Editing a Minibinder Against a DUF3219 Protein

The target, a DUF3219 domain-containing protein from Bacillaceae: MNTEVWLNKVPIKVFNYKEILDVDAKTLKSVTFDFEVRSEEYHTITTLLYDRTFDVNIPSRQRSFQGEIYNYSTSITNLYEKNQVGIFHLELREIK

The starting minibinder: QRVTVRQYNRLNRRLQRIVRRLRRRYFDGDPEAFQLVLDLQDGRLRYSIRPSGDSEEGFREILEAIDRAIQRFLQ

Here is the predicted structure of the unmutated complex.
């Protein structure tokens, strides 16, 4: 599935996109997704994420909300060598 | 390539020192303002970051320092 997540008008191609609903099973609580980052872009991506909150837009899922970083993680052993690709996992919570 | 427990311990100590120093500078030393966990499973490293403080400069500085330290360690 080809999904894009826009953080403050910066498009990111993501995979493993999942929505986490609140206890009412209807209200969005958070979204999680993965995306690829090349080793030379690692610093740039972390700098993009330094903002705490984002305008989050996911057109293919018809989602638009203010989100904040709850957690992110990455497997860093893939960044061991030049021209390698790492995977970031990001969890954004909706700010109500 | 697999990372040894010794390499993991070295990197984790360095990252935690960086985070502690910069939390002191930008967040009055509040440990809840920025949390980093470095995991080692089956020779593979993963880190997780939970940024909860409200200093944009502080988060940027810590993330940049972590980024540099990891890149140097893995080269």
């Amino acid at each position: 599935m080809n999904t894009e997540v826009w953080l403050n008008k910066v498009p990111i191609k993501v995979f493993n996109y999942k929505e986490i609903l609140d206890v009412d099973a209807k209200t969005l609580k958070s979204v999680t997704f993965d995306f690829e980052v090349r080793s030379e872009e690692y610093h740039t991506i972390t700098t993009l994420l330094y903002d705490r909150t984002f305008d989050v837009n996911i057109p293919s899922r018809q989602r638009s909300f203010q989100g904040e970083i709850y957690n992110y993680s990455t497997s860093i052993t893939n960044l061991y060598e030049k021209n390698q690709v790492g995977i970031f996992h990001l969890e954004l919570r909706e700010i109500k | 390539q697999r990372v040894t427990v010794r390499q993991y311990n070295r990197l984790n100590r360095r990252l935690q020192r960086i985070v502690r120093r910069l939390r002191r500078r930008y967040f009055d030393g509040d440990p809840e303002a920025f949390q980093l966990v470095l995991d080692l499973q089956d020779g593979r490293l993963r880190y997780s970051i939970r940024p909860s403080g409200d200093s944009e400069e502080g988060f940027r500085e810590i993330l940049e320092a972590i980024d540099r330290a990891i890149q140097r360690f893995l080269q």

The site had two parts. The binder's second strand paired with the target strand running from Ile69 to Ile76, and the binder's second helix lay against target Tyr50 and the neighboring loop at Arg52. All structures and effects on binding came from computation, and none was measured. Each design was built on and compared with the best one so far, called the template.

1. D54H made no real difference to the calculation. This binder loop position only grazed target Arg52, as aspartate or as histidine, so its charge seemed to matter little. The template stayed.

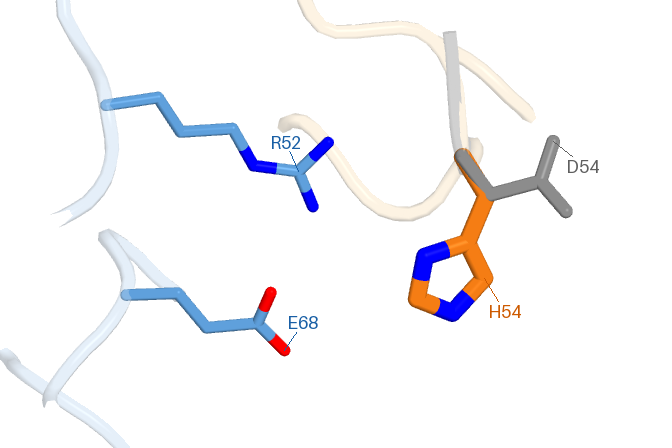
D54H near target Arg52 and Glu68, with the old binder laid onto the new pose; close-ups show the old side chain in gray, the new in orange and target residues in blue. Here and below, any dashes link polar atoms that lie close in one sampled model; the text goes by what most predictions agree on, which may be fewer bonds.

2. G53W+R60L was disfavored by the calculation and set aside. In the binder, loop residue Gly53 had made a backbone hydrogen bond to target Arg52, and helix residue Arg60 had rested on target Tyr50. No reliable placement emerged for the edited binder. The loop may have needed glycine's flexibility, but either edit could have been responsible.

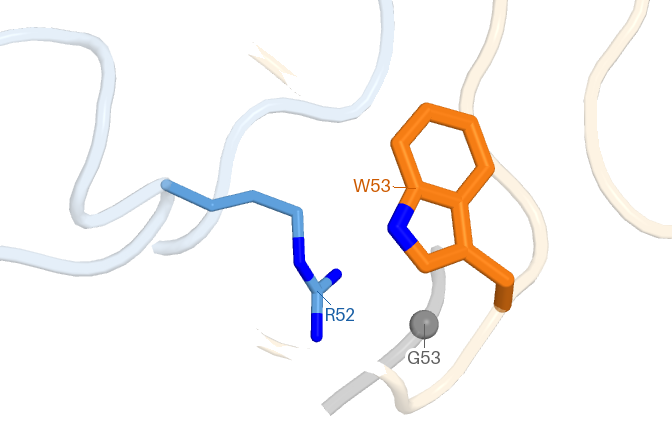
G53W beside target Arg52.

3. P51N was strongly favored and became the template. At the end of the binder's pairing strand, proline had simply leaned on target Ile69. Asparagine hydrogen-bonded to that residue's backbone and also paired, backbone to backbone, with target Tyr70. Proline lacks a backbone NH, so replacing it probably let the pairing extend. Binder Asp67 also gained a hydrogen bond to target Tyr50.

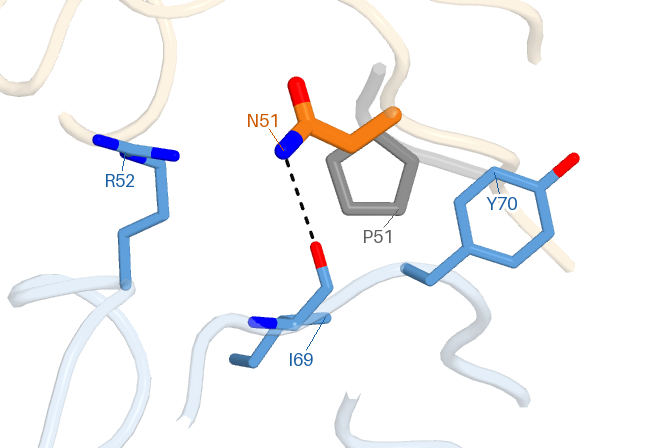
P51N with target Arg52, Ile69 and Tyr70, the old binder laid onto the new pose.

4. I49F was disfavored. The binder strand kept its backbone bond to target Tyr72, and the ring reached target Ile69 as well. Elsewhere, though, binder Leu63 lost its contact with target Tyr72, and binder Glu56 and Gln71 lost hydrogen bonds. In this template the larger side chain may have displaced the helix, and it was not kept.

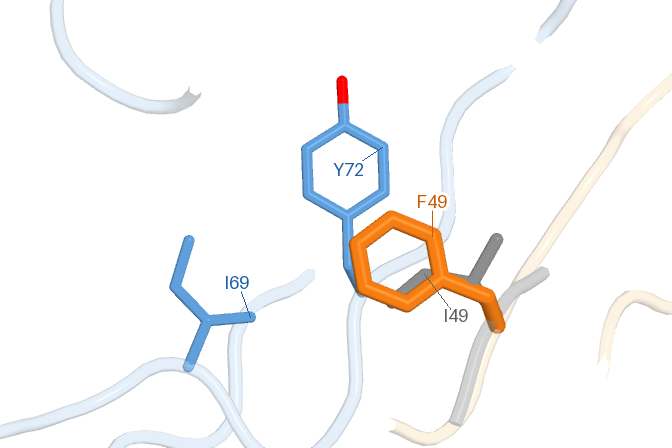
I49F with target Ile69 and Tyr72.

5. With L38I, the calculation preferred the template. Leucine, on the binder's first strand, had just brushed target Ile76, and isoleucine made no lasting contact. Binder Gln71 lost its hydrogen bonds to the backbone of target Thr77 and Leu79, while other contacts appeared nearby. That reshuffling did not clearly explain the result.

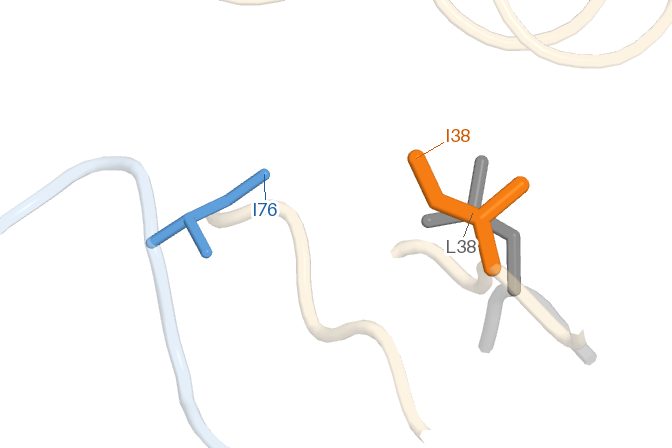
L38I near target Ile76.

6. R46E+L63R was favored, and both edits were carried forward. On the binder strand, Glu46 gave up arginine's hydrogen bond to target Ser73 but still lay against target Thr74 and Ser75. On the helix, Arg63 retained leucine's packing against target Tyr50 and Tyr72, and added hydrogen bonds to Tyr72 and the backbone of target Leu49. A long side chain with a polar tip plausibly suited this spot, though neither edit was tried alone.

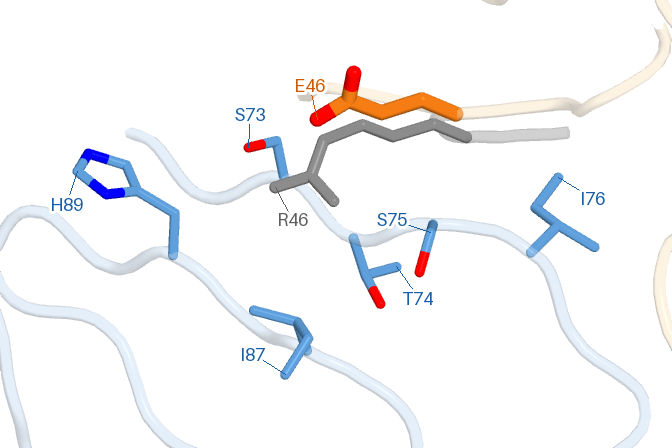
R46E with target Ser73, Thr74, Ser75, Ile76, Ile87 and His89.

7. The pair R50A+D67N was heavily disfavored and dropped. Binder Arg50 had hydrogen-bonded to target Tyr70 and packed against it and Asn71, whereas alanine hardly reached either. On the helix, Asn67 preserved aspartate's hydrogen bond and packing with target Tyr50. The contacts pointed toward the shortened strand residue, without separating the two edits.

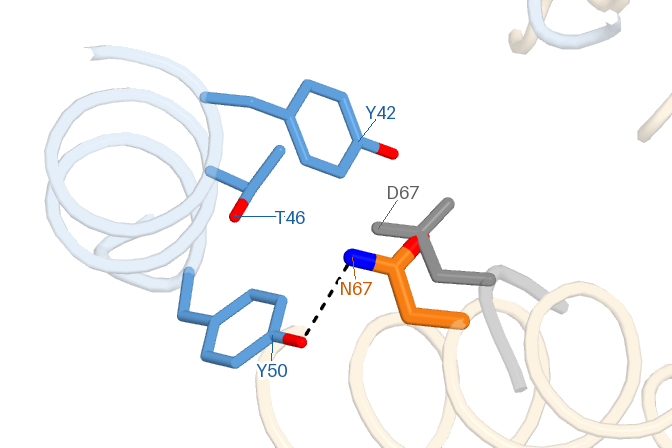
D67N with target Tyr42, Thr46 and Tyr50.

8. L45V+R60L fell far behind the template in the calculation. Binder Leu45 had paired with and packed against target Ile76, and binder Arg60 by now formed a salt bridge with target Asp51 while lying on Tyr50. The new pose was too uncertain to read. Leucine cannot make that salt bridge, and R60L had now featured in two disfavored designs, although never by itself.

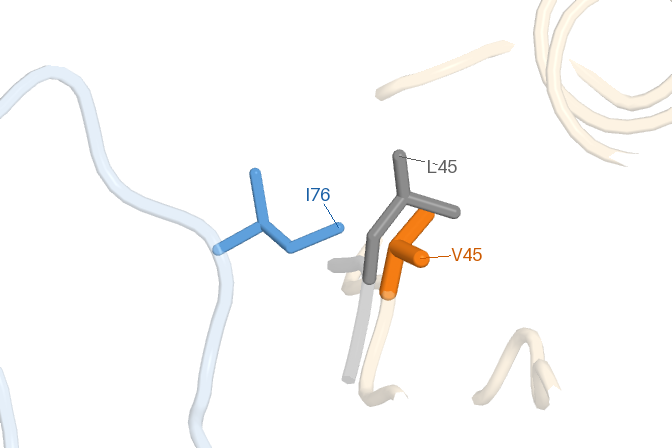
L45V near target Ile76, with the variant laid onto the template's pose.

9. N51L was disfavored, so asparagine stayed. Leucine maintained the binder's backbone pairing with target Tyr70 and touched target Arg52, but the hydrogen bond to the backbone of target Ile69 disappeared. Binder Glu56 also lost its hydrogen bond and salt bridge to target Arg52. Position 51 therefore seemed to benefit from a polar side chain as well as a free backbone NH.

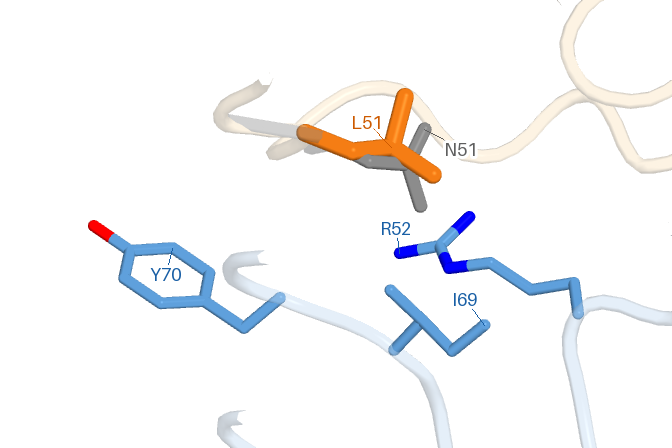
N51L with target Arg52, Ile69 and Tyr70.

10. For L45M+E56M, the calculation was strongly unfavorable, and the template stood. Binder Met45 reproduced leucine's pairing and packing with target Ile76. On the binder helix, Glu56 had held target Arg52 through a salt bridge and a hydrogen bond to its backbone, while methionine only skimmed Arg52 and Thr53. Losing the carboxylate was the likelier cause.

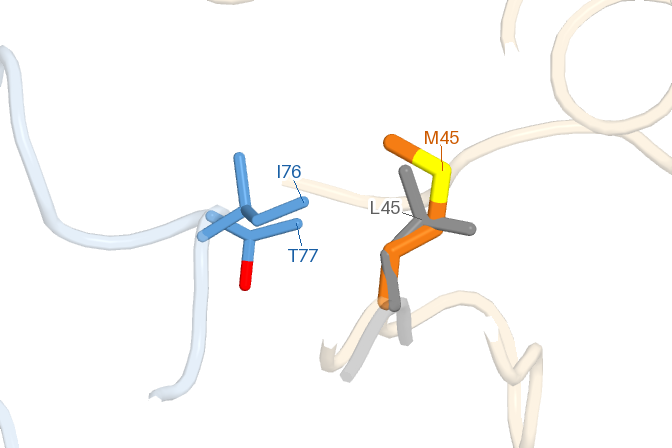
L45M with target Ile76 and Thr77.

11. E56F was sharply disfavored as well, and was discarded. Phenylalanine could offer target Arg52 neither a negative charge nor glutamate's hydrogen bond, and the model found no convincing pose. This single edit supported the inference that the binder needed an acidic side chain here.

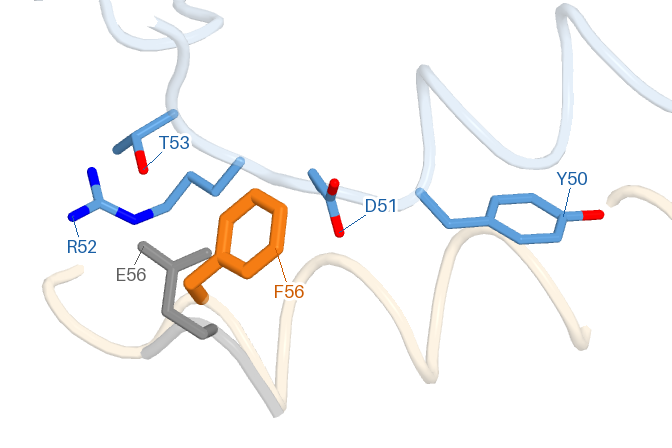
E56F with target Tyr50, Asp51, Arg52 and Thr53, the variant laid onto the template's pose.

12. F59S+L74Q was disfavored by a wide margin and left behind. On the binder helix, Phe59 had nestled among target Tyr50, Asp51, Arg52 and Ile69, and Leu74 had met target Ile76. The binder moved to a different pose, in which neither polar replacement held on to the target. Removing hydrophobic contacts at both ends probably unseated the helix.

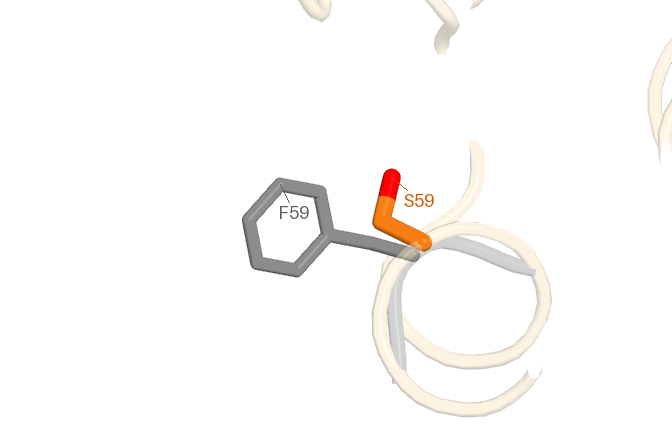
F59S, with the old binder laid onto the new pose and no target residue close enough to draw.

13. I49S+F59H was also strongly disfavored, leaving the template unchanged. The edits put more polar residues in place of binder Ile49, which had packed against target Tyr72, and binder Phe59, which had bridged target Tyr50 and Ile69. No trustworthy pose resulted. This patch seemed to need nonpolar cover, but the share of each edit was unknown.

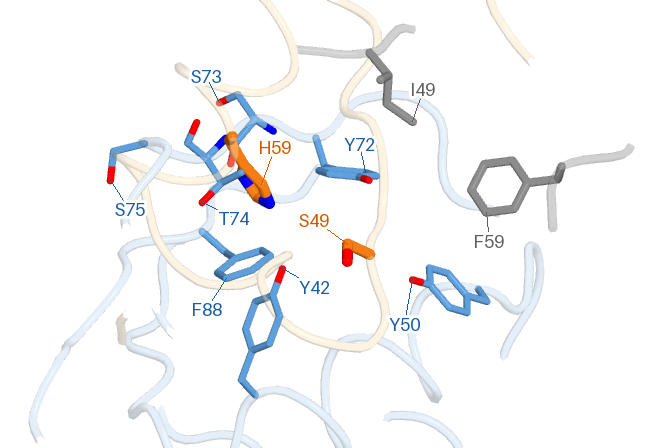
I49S+F59H with target Tyr42, Tyr50, Tyr72, Ser73, Thr74, Ser75 and Phe88, the variant laid onto the template's pose.

14. I49L came out about level with the template and was not adopted. Leucine made the same backbone bond and packing with target Tyr72. A few neighboring strand contacts slipped, including binder Tyr47's hydrogen bond to that tyrosine, at no evident cost. Either aliphatic shape apparently served.

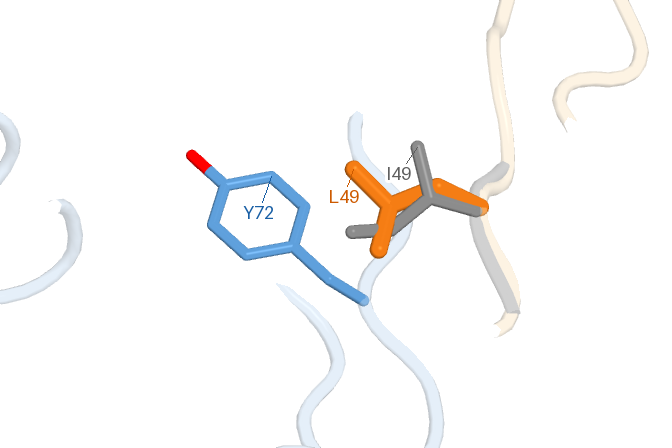
I49L against target Tyr72.

15. R63W was greatly disfavored, and arginine remained. On the binder helix, tryptophan packed broadly against target Leu49, Tyr50, Ile69 and Tyr72, but gave up arginine's hydrogen bonds to the Leu49 backbone and Tyr72. Binder Glu56 also lost its bond to the backbone of target Arg52. Since leucine had been workable here earlier, the rigid bulk may have hurt along with the missing bonds.

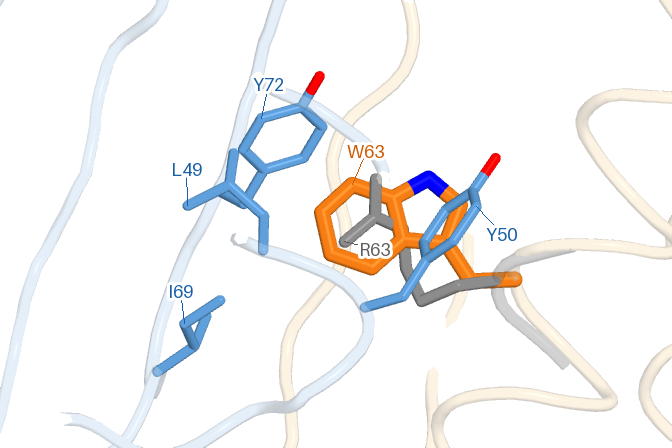
R63W with target Leu49, Tyr50, Ile69 and Tyr72.

16. S48K+L74D met with strong disfavor in the calculation and went no further. Binder Ser48 had sat against target Ser73, and binder Leu74 against target Ile76. The pose changed, and neither charged replacement kept a stable contact. Both polar replacements for Leu74 had now accompanied a shifted pose, though each came with a second edit.

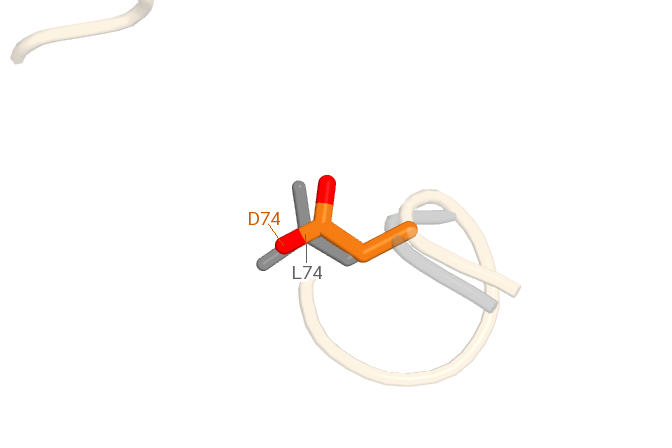
L74D, with the old binder laid onto the new pose and no target residue close enough to draw.

17. I49F+S52E was favored and became the new template. Binder Phe49 again packed against target Ile69 and Tyr72 with its backbone bond intact. In the binder loop, Glu52 lay on target Tyr70, which serine had scarcely reached, and binder Arg50 moved its hydrogen bond from Tyr70 to target Asn71. I49F alone had been disfavored in design 4, before R46E+L63R, so the gain could have come from Glu52, from the ring's changed surroundings, or from both.

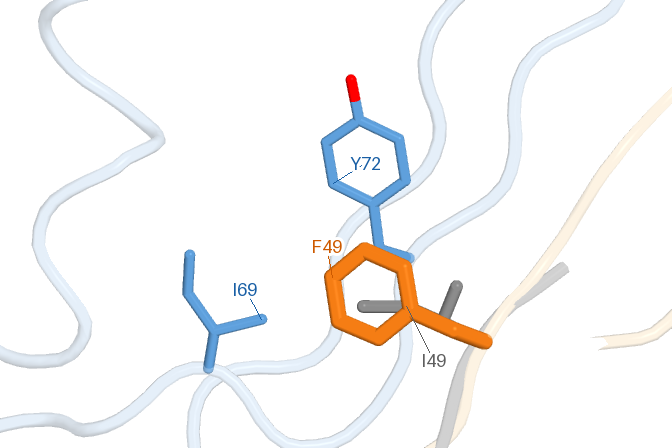
I49F with target Ile69 and Tyr72.

18. R50T+D67N was neither favored nor disfavored, and the template was retained. Binder Thr50 still packed against target Tyr70, and binder Asn67 still hydrogen-bonded to target Tyr50. Arginine's bond to target Asn71 was gone, but the backbone of binder Phe49 picked one up, and binder Glu52 formed a salt bridge with target Arg93. This strengthened the suspicion that alanine had been the trouble in design 7, although the templates differed.

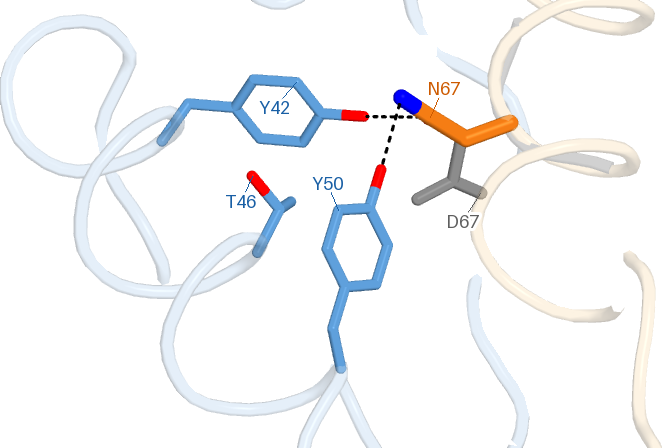
D67N with target Tyr42, Thr46 and Tyr50.

The best overall was design 17, which carried R46E+I49F+P51N+S52E+L63R. The calculation favored it greatly over the starting binder, and its predicted interface was confident.

Its sequence: QRVTVRQYNRLNRRLQRIVRRLRRRYFDGDPEAFQLVLDLQDGRLEYSFRNEGDSEEGFREIREAIDRAIQRFLQ

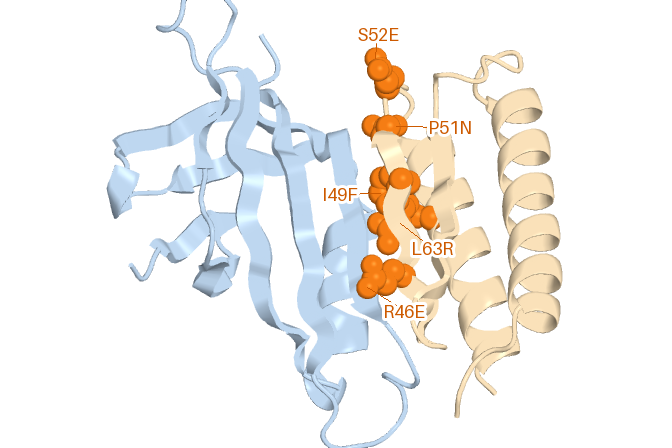
The whole final complex, with the target in pale blue, the binder in pale orange and the side chains that differ from the start as orange spheres.

So what did this target want? The predictions favored a binder strand whose positions 45, 47, 49 and 51 paired with the backbones of target Ile76, Thr74, Tyr72 and Tyr70. Asparagine at 51, which also bonded to the backbone of target Ile69, was preferred to proline or leucine. Position 49 suited a hydrophobic residue, with phenylalanine depending on context. Position 50 appeared to need enough side chain to lie on target Tyr70, as arginine and threonine did, and glutamate at 52 added to that contact.

On the binder helix, the predictions favored glutamate at 56 for target Arg52, and arginine at 63 to pack between target Tyr50 and Tyr72 while making hydrogen bonds. Aspartate or asparagine at 67 could bond to target Tyr50. Evidence from paired edits also supported keeping Phe59 among target Tyr50, Arg52 and Ile69, Arg60 opposite target Asp51, and Leu74 near target Ile76 and Tyr80.

The changes to avoid, by these predictions, were nonpolar replacements for binder Asn51 or Glu56, tryptophan at 63, isoleucine at 38 and, less certainly, polar residues at 49, 59 or 74. Extra packing generally did not make up for losing a well-placed hydrogen bond or salt bridge.